# Designing a minibinder against an F420-dependent oxidoreductase

## The target and its site

The target was a TIGR03619 family F420-dependent LLM class oxidoreductase from Pseudonocardiaceae, possibly just one domain of the protein.

Target sequence: MDVEVVLPDESPAMAPETLVTLAEEAERLGYRTAYLPDHLLPPAAYGDTYGGVYEPLVTLAHLAARTSTIRLGTSVLVLPMRSPFVVAKQVATLDRLSGGRTVLGVGVGWDAEEFAAVGADFASRGARTDEDIRLLRHLFRGGGPFRGRFRDVARGVFAPVPERPIPIMVGGRAGPRCGAPPSWPTSGRAWASRRRTSPAASLACAP

Starting binder, 80 residues: MKKTEEFKDLIQVIYPDKLEVEIYKKDGSLVLRTTIKNLSEEERKEYPKEIEKIMKMAVALYAVLNGEDADEFIKEVLNE

A model of the two together, with the target as the first chain:
């Protein structure tokens, strides 16, 4: 059994040292992975309740320096709001700095106004994400020519090449959650005692 | 089917079908999200105990976040 946590950097009052302490304690308590969310310019209500205060890849590099064994990842990075070449470099660097502890969770995003503000195309976000995942895997093998619908790379090599495949996980939390609190069930202790789901969509990691 | 439990000033929401636990403040702000993966057949037979372990781990992180002693906080909340 693996226990994972999304760290709470969703408040403007969140101190960076608090995130460090939480990552260190999660490691000591036996958490396998700590994740950070990604929100560049969330709506005000979402940013106050749900949002990444800090840019996740920069913050994970800081947490990597303060931890030894816990895996560090995004849940999820909104991939189409960024250059996939910059993301590839950041993620490969984080993986080298962390000693191979990187997990990359990616999503398509859902906030059209945020996309417009950062100059990203909302309508094509799904197709761009699919292609950008293929481009990331290609770059992590050393790069070279790549032809896609949205990206065309005539030449070039990529470094650092990860020593092991960096897990890439897709989806999970894509969808509108802006300003909507969870519903609170008032029911007693009736609950399912047994899982009926298929095992691990989490096996979707890796090349 | 999610299940909601209150303890101190927090609300715990359990999603058995997702293998996920979320902890909220009373104002609806999310504090922690904990996910369980790779549950073995042996661990699945002991599923109520495994959920209790995950709950303790989440409460411990919350105690640390608020500058409280995790062991004392767990004893107070979970009656250990």
């Amino acid at each position: 059994m693996d226990v994972e946590v999304v760290l709470p950097d969703e408040s403007p009052a969140m101190a960076p040292e608090t995130l460090v302490t939480l990552a260190e304690e999660a490691e000591r308590l036996g958490y396998r992975t700590a994740y950070l969310p990604d929100h560049l310019l969330p709506p005000a209500a979402y940013g106050d309740t749900y949002g990444g205060v800090y840019e996740p890849l920069v913050t994970l590099a800081h947490l990597a320096a303060r931890t030894s064994t816990i895996r560090l990842g995004t849940s999820v990075l909104v991939l189409p709001m960024r250059s996939p070449f910059v993301v590839a470099k950041q993620v490969a660097t984080l993986d080298r700095l962390s000693g191979g502890r990187t997990v990359l969770g990616v999503g398509v995003g859902w906030d059209a106004e945020e996309f417009a503000a950062v100059g990203a195309d909302f309508a094509s976000r799904g197709a761009r994400t699919d292609e950008d995942i293929r481009l990331l895997r290609h770059l992590f093998r050393g790069g070279g020519p790549f032809r896609g619908r949205f990206r065309d790379v005539a030449r070039g090599v990529f470094a650092p090449v990860p020593e092991r495949p960096i897990p890439i996980m897709v989806g999970g939390r894509a969808g509108p959650r802006c300003g909507a609190p969870p519903s609170w069930p008032t029911s007693g202790r009736a609950w399912a005692s047994r899982r009926r789901t298929s095992p691990a969509a989490s096996l979707a990691c890796a090349p | 089917m999610k299940k909601t439990e209150e303890f101190k000033d927090l609300i715990q929401v359990i999603y058995p079908d997702k293998l996920e636990v979320e902890i909220y403040k009373k104002d609806g702000s999310l504090v922690l999200r904990t996910t369980i993966k790779n549950l073995s057949e042996e661990e699945r037979k002991e599923y109520p105990k495994e959920i209790e372990k995950i709950m303790k781990m989440a409460v411990a992180l919350y105690a640390v976040l608020n500058g409280e002693d995790a062991d004392e906080f767990i004893k107070e909340v979970l009656n250990e």

The site comprised the target's N-terminal strand, from Asp2 to Val6, the helix bearing Leu22 and Leu29, and loop residues including Met1, Pro8, Tyr31 and Arg173. The binder's fourth strand paired with the target strand, while its first helix lay against the target helix.

All structures and binding outcomes here were computed by a model, not measured. Each candidate introduced changes into the parent, the best binder up to that point, and was compared with it.

## The rim and the helical face

The first candidate combined Lys3Arg and Thr4Val in the binder's first strand, where neither original residue touched the target consistently. Predicted affinity was about the same, and the parent stayed. The pose shifted and Val4 packed against target Pro185 and Trp191, while Arg3 found no partner. A new hydrophobic contact thus brought no evident net gain.

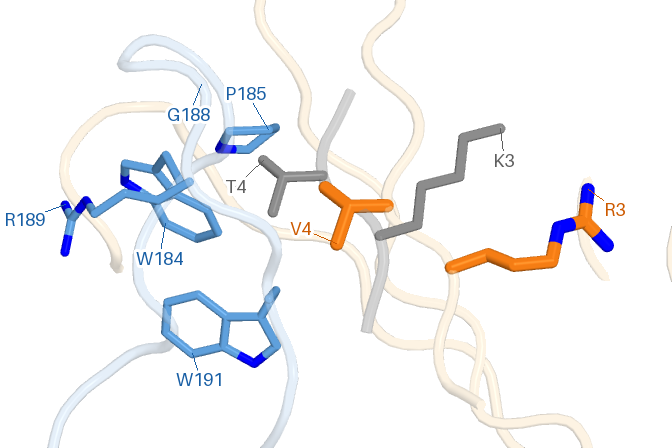
Lys3Arg and Thr4Val with target Trp184, Pro185 and Trp191; old side chains are gray, new ones orange and target residues blue. Only one of the repeated predictions is pictured each time, with dashes for its possible hydrogen bonds; some don't hold up in repeat predictions, and the text doesn't count them.

Tyr24Ala removed a third-strand ring that rested on target Trp184, and Leu78Phe replaced a second-helix residue with no steady contact. This candidate was predicted to bind better and became the parent. Ala24 had no lasting partner, but in the shifted pose Phe78 packed on target Trp191, as did binder Met55 and Val77. Nonpolar packing around that tryptophan may have helped, although neither change was tested alone.

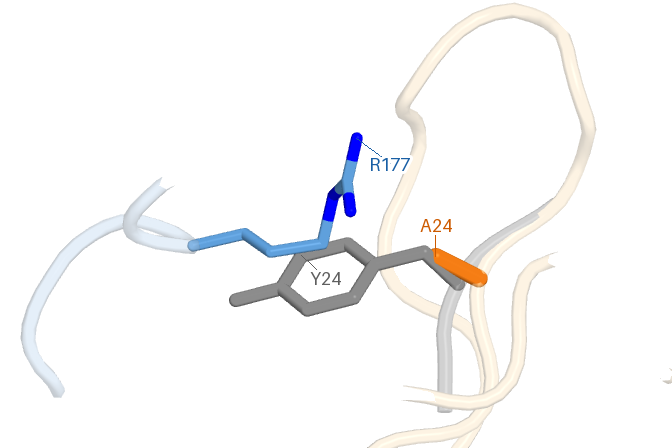
Tyr24Ala near target Arg177, with the old binder overlaid on the new pose.

Next came Leu30Phe in a loop, with Glu50Asn and Leu65Phe in the first helix. Leu30 had grazed target Tyr50, Glu50 had touched target Met1, and Leu65 had packed on target Pro8 and Leu22. The calculation favored the candidate, so all three changes were carried forward. Phe30 reached target Pro8, Asn50 stayed against Met1, and Phe65 covered Met14, Thr18 and Leu22. Larger rings plausibly filled this mostly nonpolar surface better. The pose also shifted, giving binder Glu22 a salt bridge to target Arg177, so the credit could not be assigned.

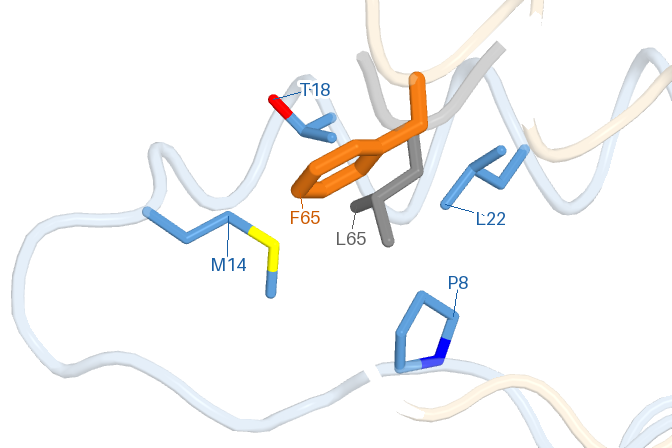
Leu65Phe with target Pro8, Met14, Thr18 and Leu22.

## The target's N-terminus and its arginines

Asp9Lys reversed the charge of a loop residue with no steady contact, while Leu39Met altered a loop residue packed on target Met1. Predicted affinity was far lower, and the parent was retained. The binder took a different pose in which neither new residue engaged the target. Flexible methionine may have supported target Met1 less well than branched leucine, but the charge reversal could also have been responsible.

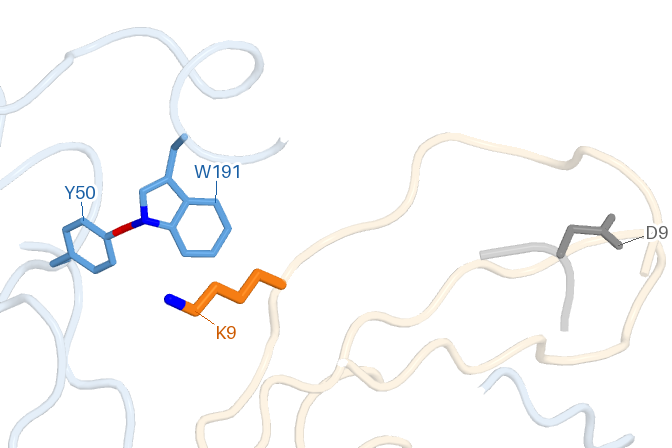
Asp9Lys with target Tyr50 and Trp191, the old binder superimposed on the new pose.

Glu22Asp shortened the third-strand side chain paired with target Arg177. It came with Ile54Phe, at a first-helix position that only brushed target Val3. The pair was disfavored by the calculation and dropped. Asp22 formed a salt bridge with target Arg173 instead, and Phe54 packed on Met1 and Val3, while binder Lys53 lost its contact with Met1. The ring may have crowded that corner, though the contacts offered no clear explanation.

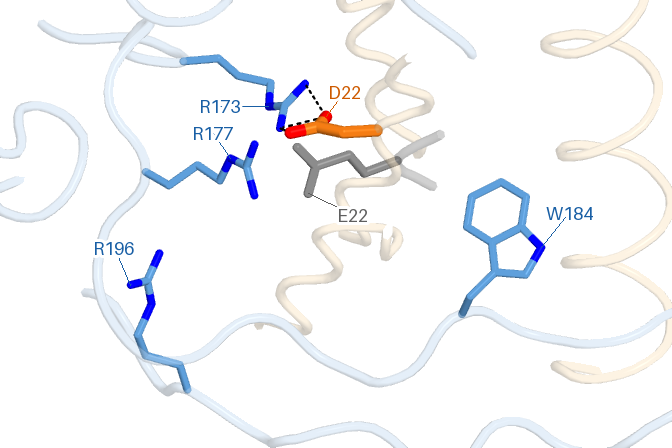
Glu22Asp among target Arg173, Arg177, Trp184 and Arg196.

Ala24Tyr restored the original tyrosine where alanine had grazed target Arg177, and Ile74Val trimmed a second-helix residue with no steady contact. Predicted affinity was higher, making this the new parent. Tyr24 only skimmed target Arg196, and Val74 had no partner. As the pose shifted, however, binder Val64 gained target Thr21, Phe65 gained Pro8, and Asp71 formed a salt bridge with Arg28. Other contacts disappeared, including binder Phe30 with target Pro8. The benefit was probably indirect, perhaps from better seating of the helices.

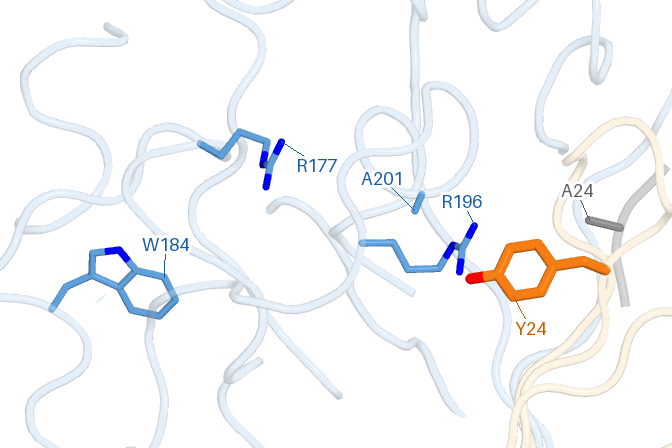
Ala24Tyr with target Arg177, Trp184 and Arg196.

## The paired strand and its surroundings

Lys2Tyr and Thr4Ile made the binder's N-terminal end more hydrophobic, at positions lacking steady target contacts. The candidate was predicted to bind far worse and was set aside. The pose was different, yet neither new side chain reached the target. The contacts did not explain the result; an effect on the binder's own structure was one possibility.

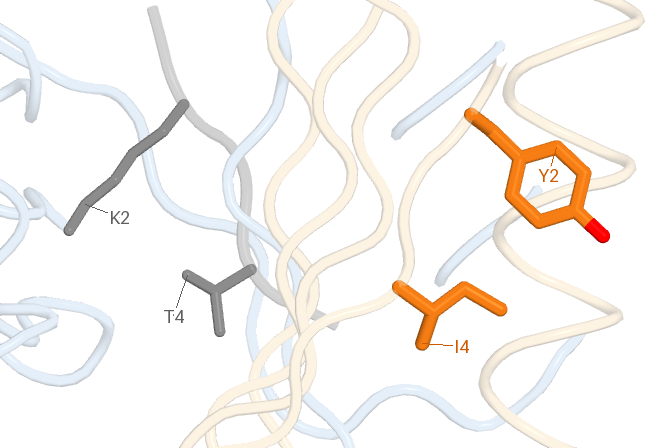
Lys2Tyr and Thr4Ile, with the old binder overlaid on the new pose and no target residue near enough to draw.

Another candidate combined Tyr15Phe, Glu43Leu and Asp71Arg. Tyr15, in the second strand, had no steady contact. Glu43, in the first helix, packed on target Met1 and hydrogen-bonded to its backbone, and Asp71 paired with target Arg28. The calculation strongly disfavored this combination, leaving the parent in place. No reliable pose emerged. Leucine could not supply the hydrogen bond, and arginine would bring a like charge toward Arg28, so either might have contributed.

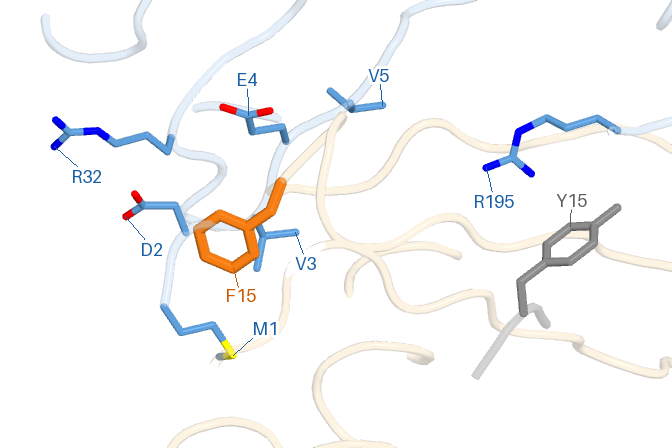
Tyr15Phe with target Met1 through Val5, the variant placed on the parent's pose.

Lys2Tyr, at the noncontacting loop position, was then paired with Thr34Val. Thr34, in the fourth strand, both packed on and hydrogen-bonded to target Tyr31. Predicted affinity fell sharply, and neither change was kept. In a different pose, Val34 made backbone hydrogen bonds with target Glu4 and Val6, suggesting altered strand pairing, while Tyr2 remained unengaged. Valine has threonine's shape without its hydroxyl, which may have mattered, but Lys2Tyr confounded the comparison.

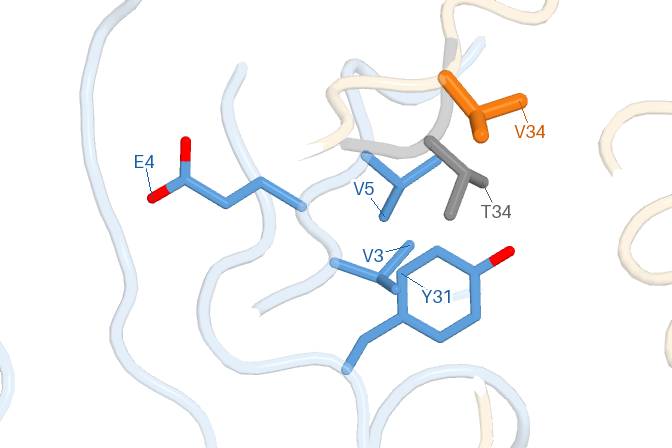
Thr34Val with target Val3, Glu4, Val5 and Tyr31.

Glu20Arg and Glu22Leu removed two acids from the third strand. Glu20 had formed a salt bridge with target Arg173, whereas Glu22 by now only grazed Arg196. This candidate was predicted to bind much worse and was rejected. The binder docked differently, with Arg20 brushing target Pro176 and Arg177 and Leu22 making no steady contact. Making the strand more positive probably suited this arginine-rich region poorly.

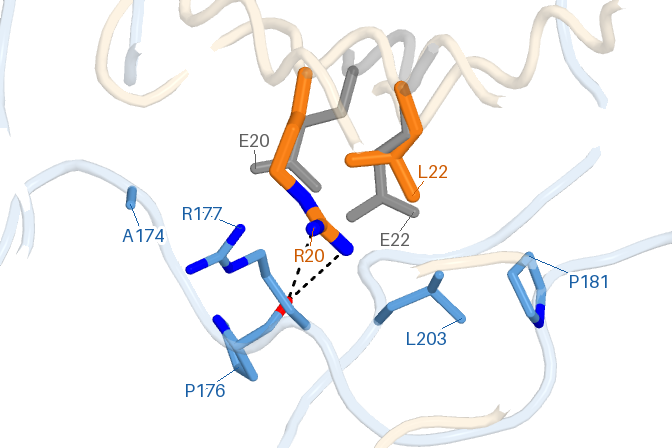
Glu20Arg and Glu22Leu near target Pro176 and Arg177, with the old binder overlaid on the new pose.

Ser29Lys changed a loop residue without a steady partner, and Phe65Tyr added a hydroxyl to the ring packed on target Pro8, Met14 and Leu22. The pair was heavily disfavored by the calculation, so the parent stood. In the altered pose, Tyr65 retained only Pro8 and Lys29 had no partner. A hydroxyl may have been costly to bury in that nonpolar patch, though the lysine's role remained unknown.

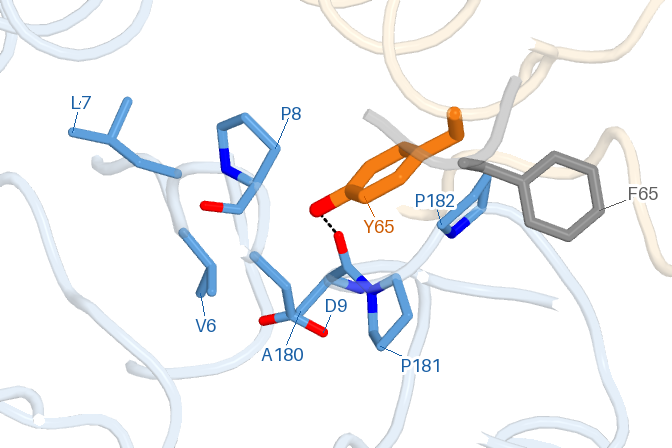
Phe65Tyr near target Leu7, Pro8 and Asp9, with the old binder superimposed on the new pose.

Glu20Met and Arg33Gln neutralized two binder residues near target Arg173. Glu20 had paired with it, while Arg33 had placed a like charge nearby and made a backbone hydrogen bond with target Val6. Predicted affinity was essentially unchanged, and the parent was kept. Met20 had no steady contact, but Gln33 preserved the backbone bond and also packed on Val6. Relief of repulsion may have offset the lost attraction. The salt bridge was evidently dispensable in this combination.

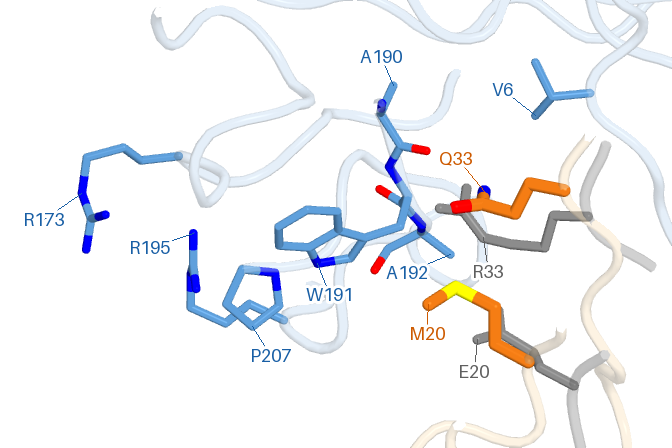
Glu20Met and Arg33Gln with target Val6, Arg173 and Arg195.

Lys2Tyr and Thr34Val returned together with Glu43Asp. Lys2 had no steady partner, Thr34 held target Tyr31, and Glu43 held target Met1. The candidate was predicted to bind far worse and went no further. In a different pose, Val34 lay on target Pro8, and neither Tyr2 nor Asp43 made steady contact. Aspartate might have been too short to reach Met1, but the other two changes had already fared as poorly without it.

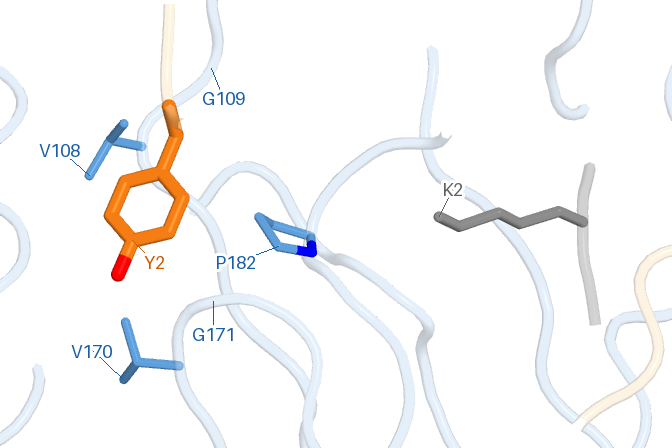
Lys2Tyr near target Val108, Gly109 and Pro182, with the old binder overlaid on the new pose.

Thr4Ile, Arg33Gln and Thr34Val were also combined. Thr4 had no steady contact, Arg33 was backbone-bonded to target Val6, and Thr34 hydrogen-bonded to target Tyr31. Predicted affinity was lower, so the parent remained. Ile4 made no contact, Gln33 kept the backbone bond, and Val34 packed on target Val5 and Tyr31 without the hydrogen bond. Binder Glu20 also lost its salt bridge. The missing hydroxyl was a plausible cost, while the milder decline here suggested that Lys2Tyr had contributed to the larger ones.

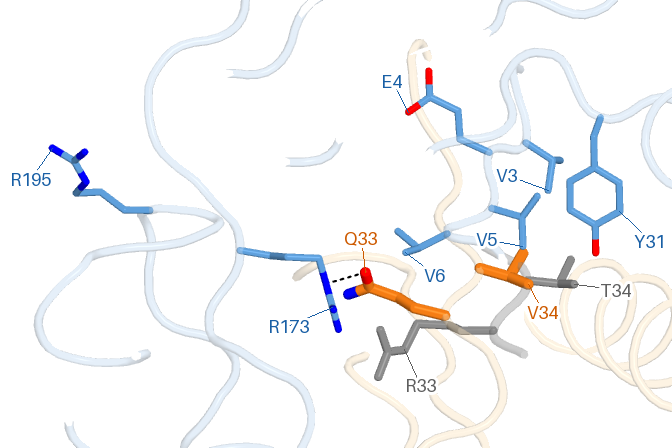
Arg33Gln and Thr34Val with target Val5, Val6, Tyr31 and Arg173.

## The helix against Leu29 and Tyr31

Ala58Tyr and Ala60Leu enlarged two residues in the binder's first helix. The backbone of Ala58 had hydrogen-bonded to target Tyr31, and Ala60 had packed on target Leu29. The calculation strongly disfavored the candidate, and it was discarded. The model found no dependable pose. The helix probably sat too close to the target to accommodate one or both bulky side chains.

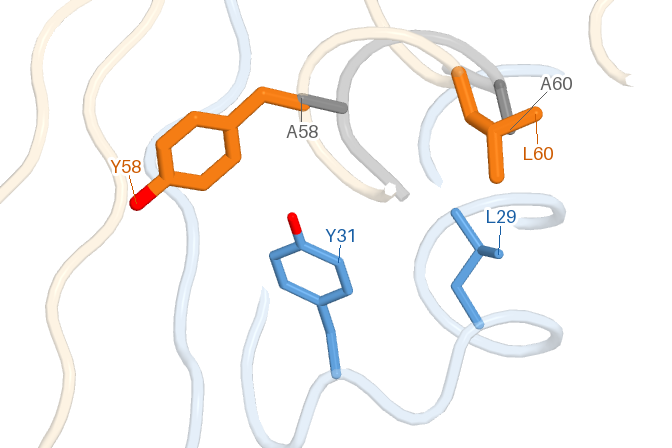
Ala58Tyr and Ala60Leu with target Leu29 and Tyr31.

## What the target wants from a binder

The best design came from the sixth candidate and carried Leu30Phe, Glu50Asn, Leu65Phe, Ile74Val and Leu78Phe. It was predicted to bind far better than the starting binder, with a confidently modelled interface.

Its sequence: MKKTEEFKDLIQVIYPDKLEVEIYKKDGSFVLRTTIKNLSEEERKEYPKNIEKIMKMAVALYAVFNGEDADEFVKEVFNE

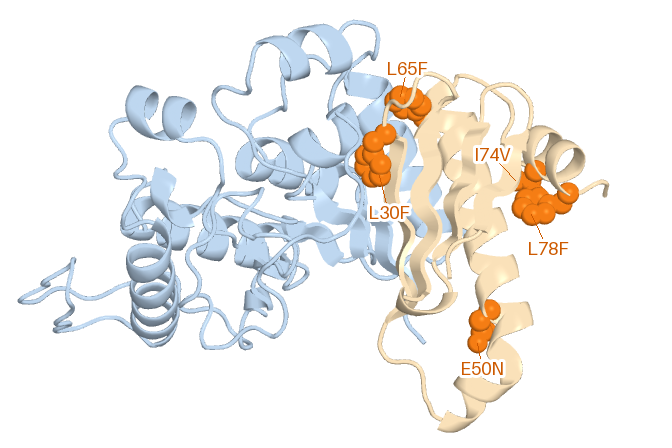
The final complex, with the target pale blue, the binder pale orange and side chains differing from the start as orange spheres.

The predictions favored a binder strand whose Arg33, Thr35 and Lys37 paired through their backbones with target Val6, Glu4 and Asp2, with Thr34 hydrogen-bonding to target Tyr31. Binder Ile36, Leu39 and Glu43 surrounded target Met1, the glutamate supplying a hydrogen bond.

On the helical face, the favored pattern was nonpolar binder Ile54, Met57, Leu61 and Val64, small Ala58 and Ala60, and Phe65 against target Pro8, Met14 and Leu22. At the rim, binder Asp71 and Glu20 complemented target Arg28 and Arg173, although Glu20 could be replaced when Arg33 was also neutralized.

The predictions argued against bulk at binder positions 58 and 60, a hydroxyl at 65, loss of the hydroxyl at 34, added positive charge facing the target's arginines, and tyrosine at position 2. Since changes always came in groups, each of these cautions remained an inference.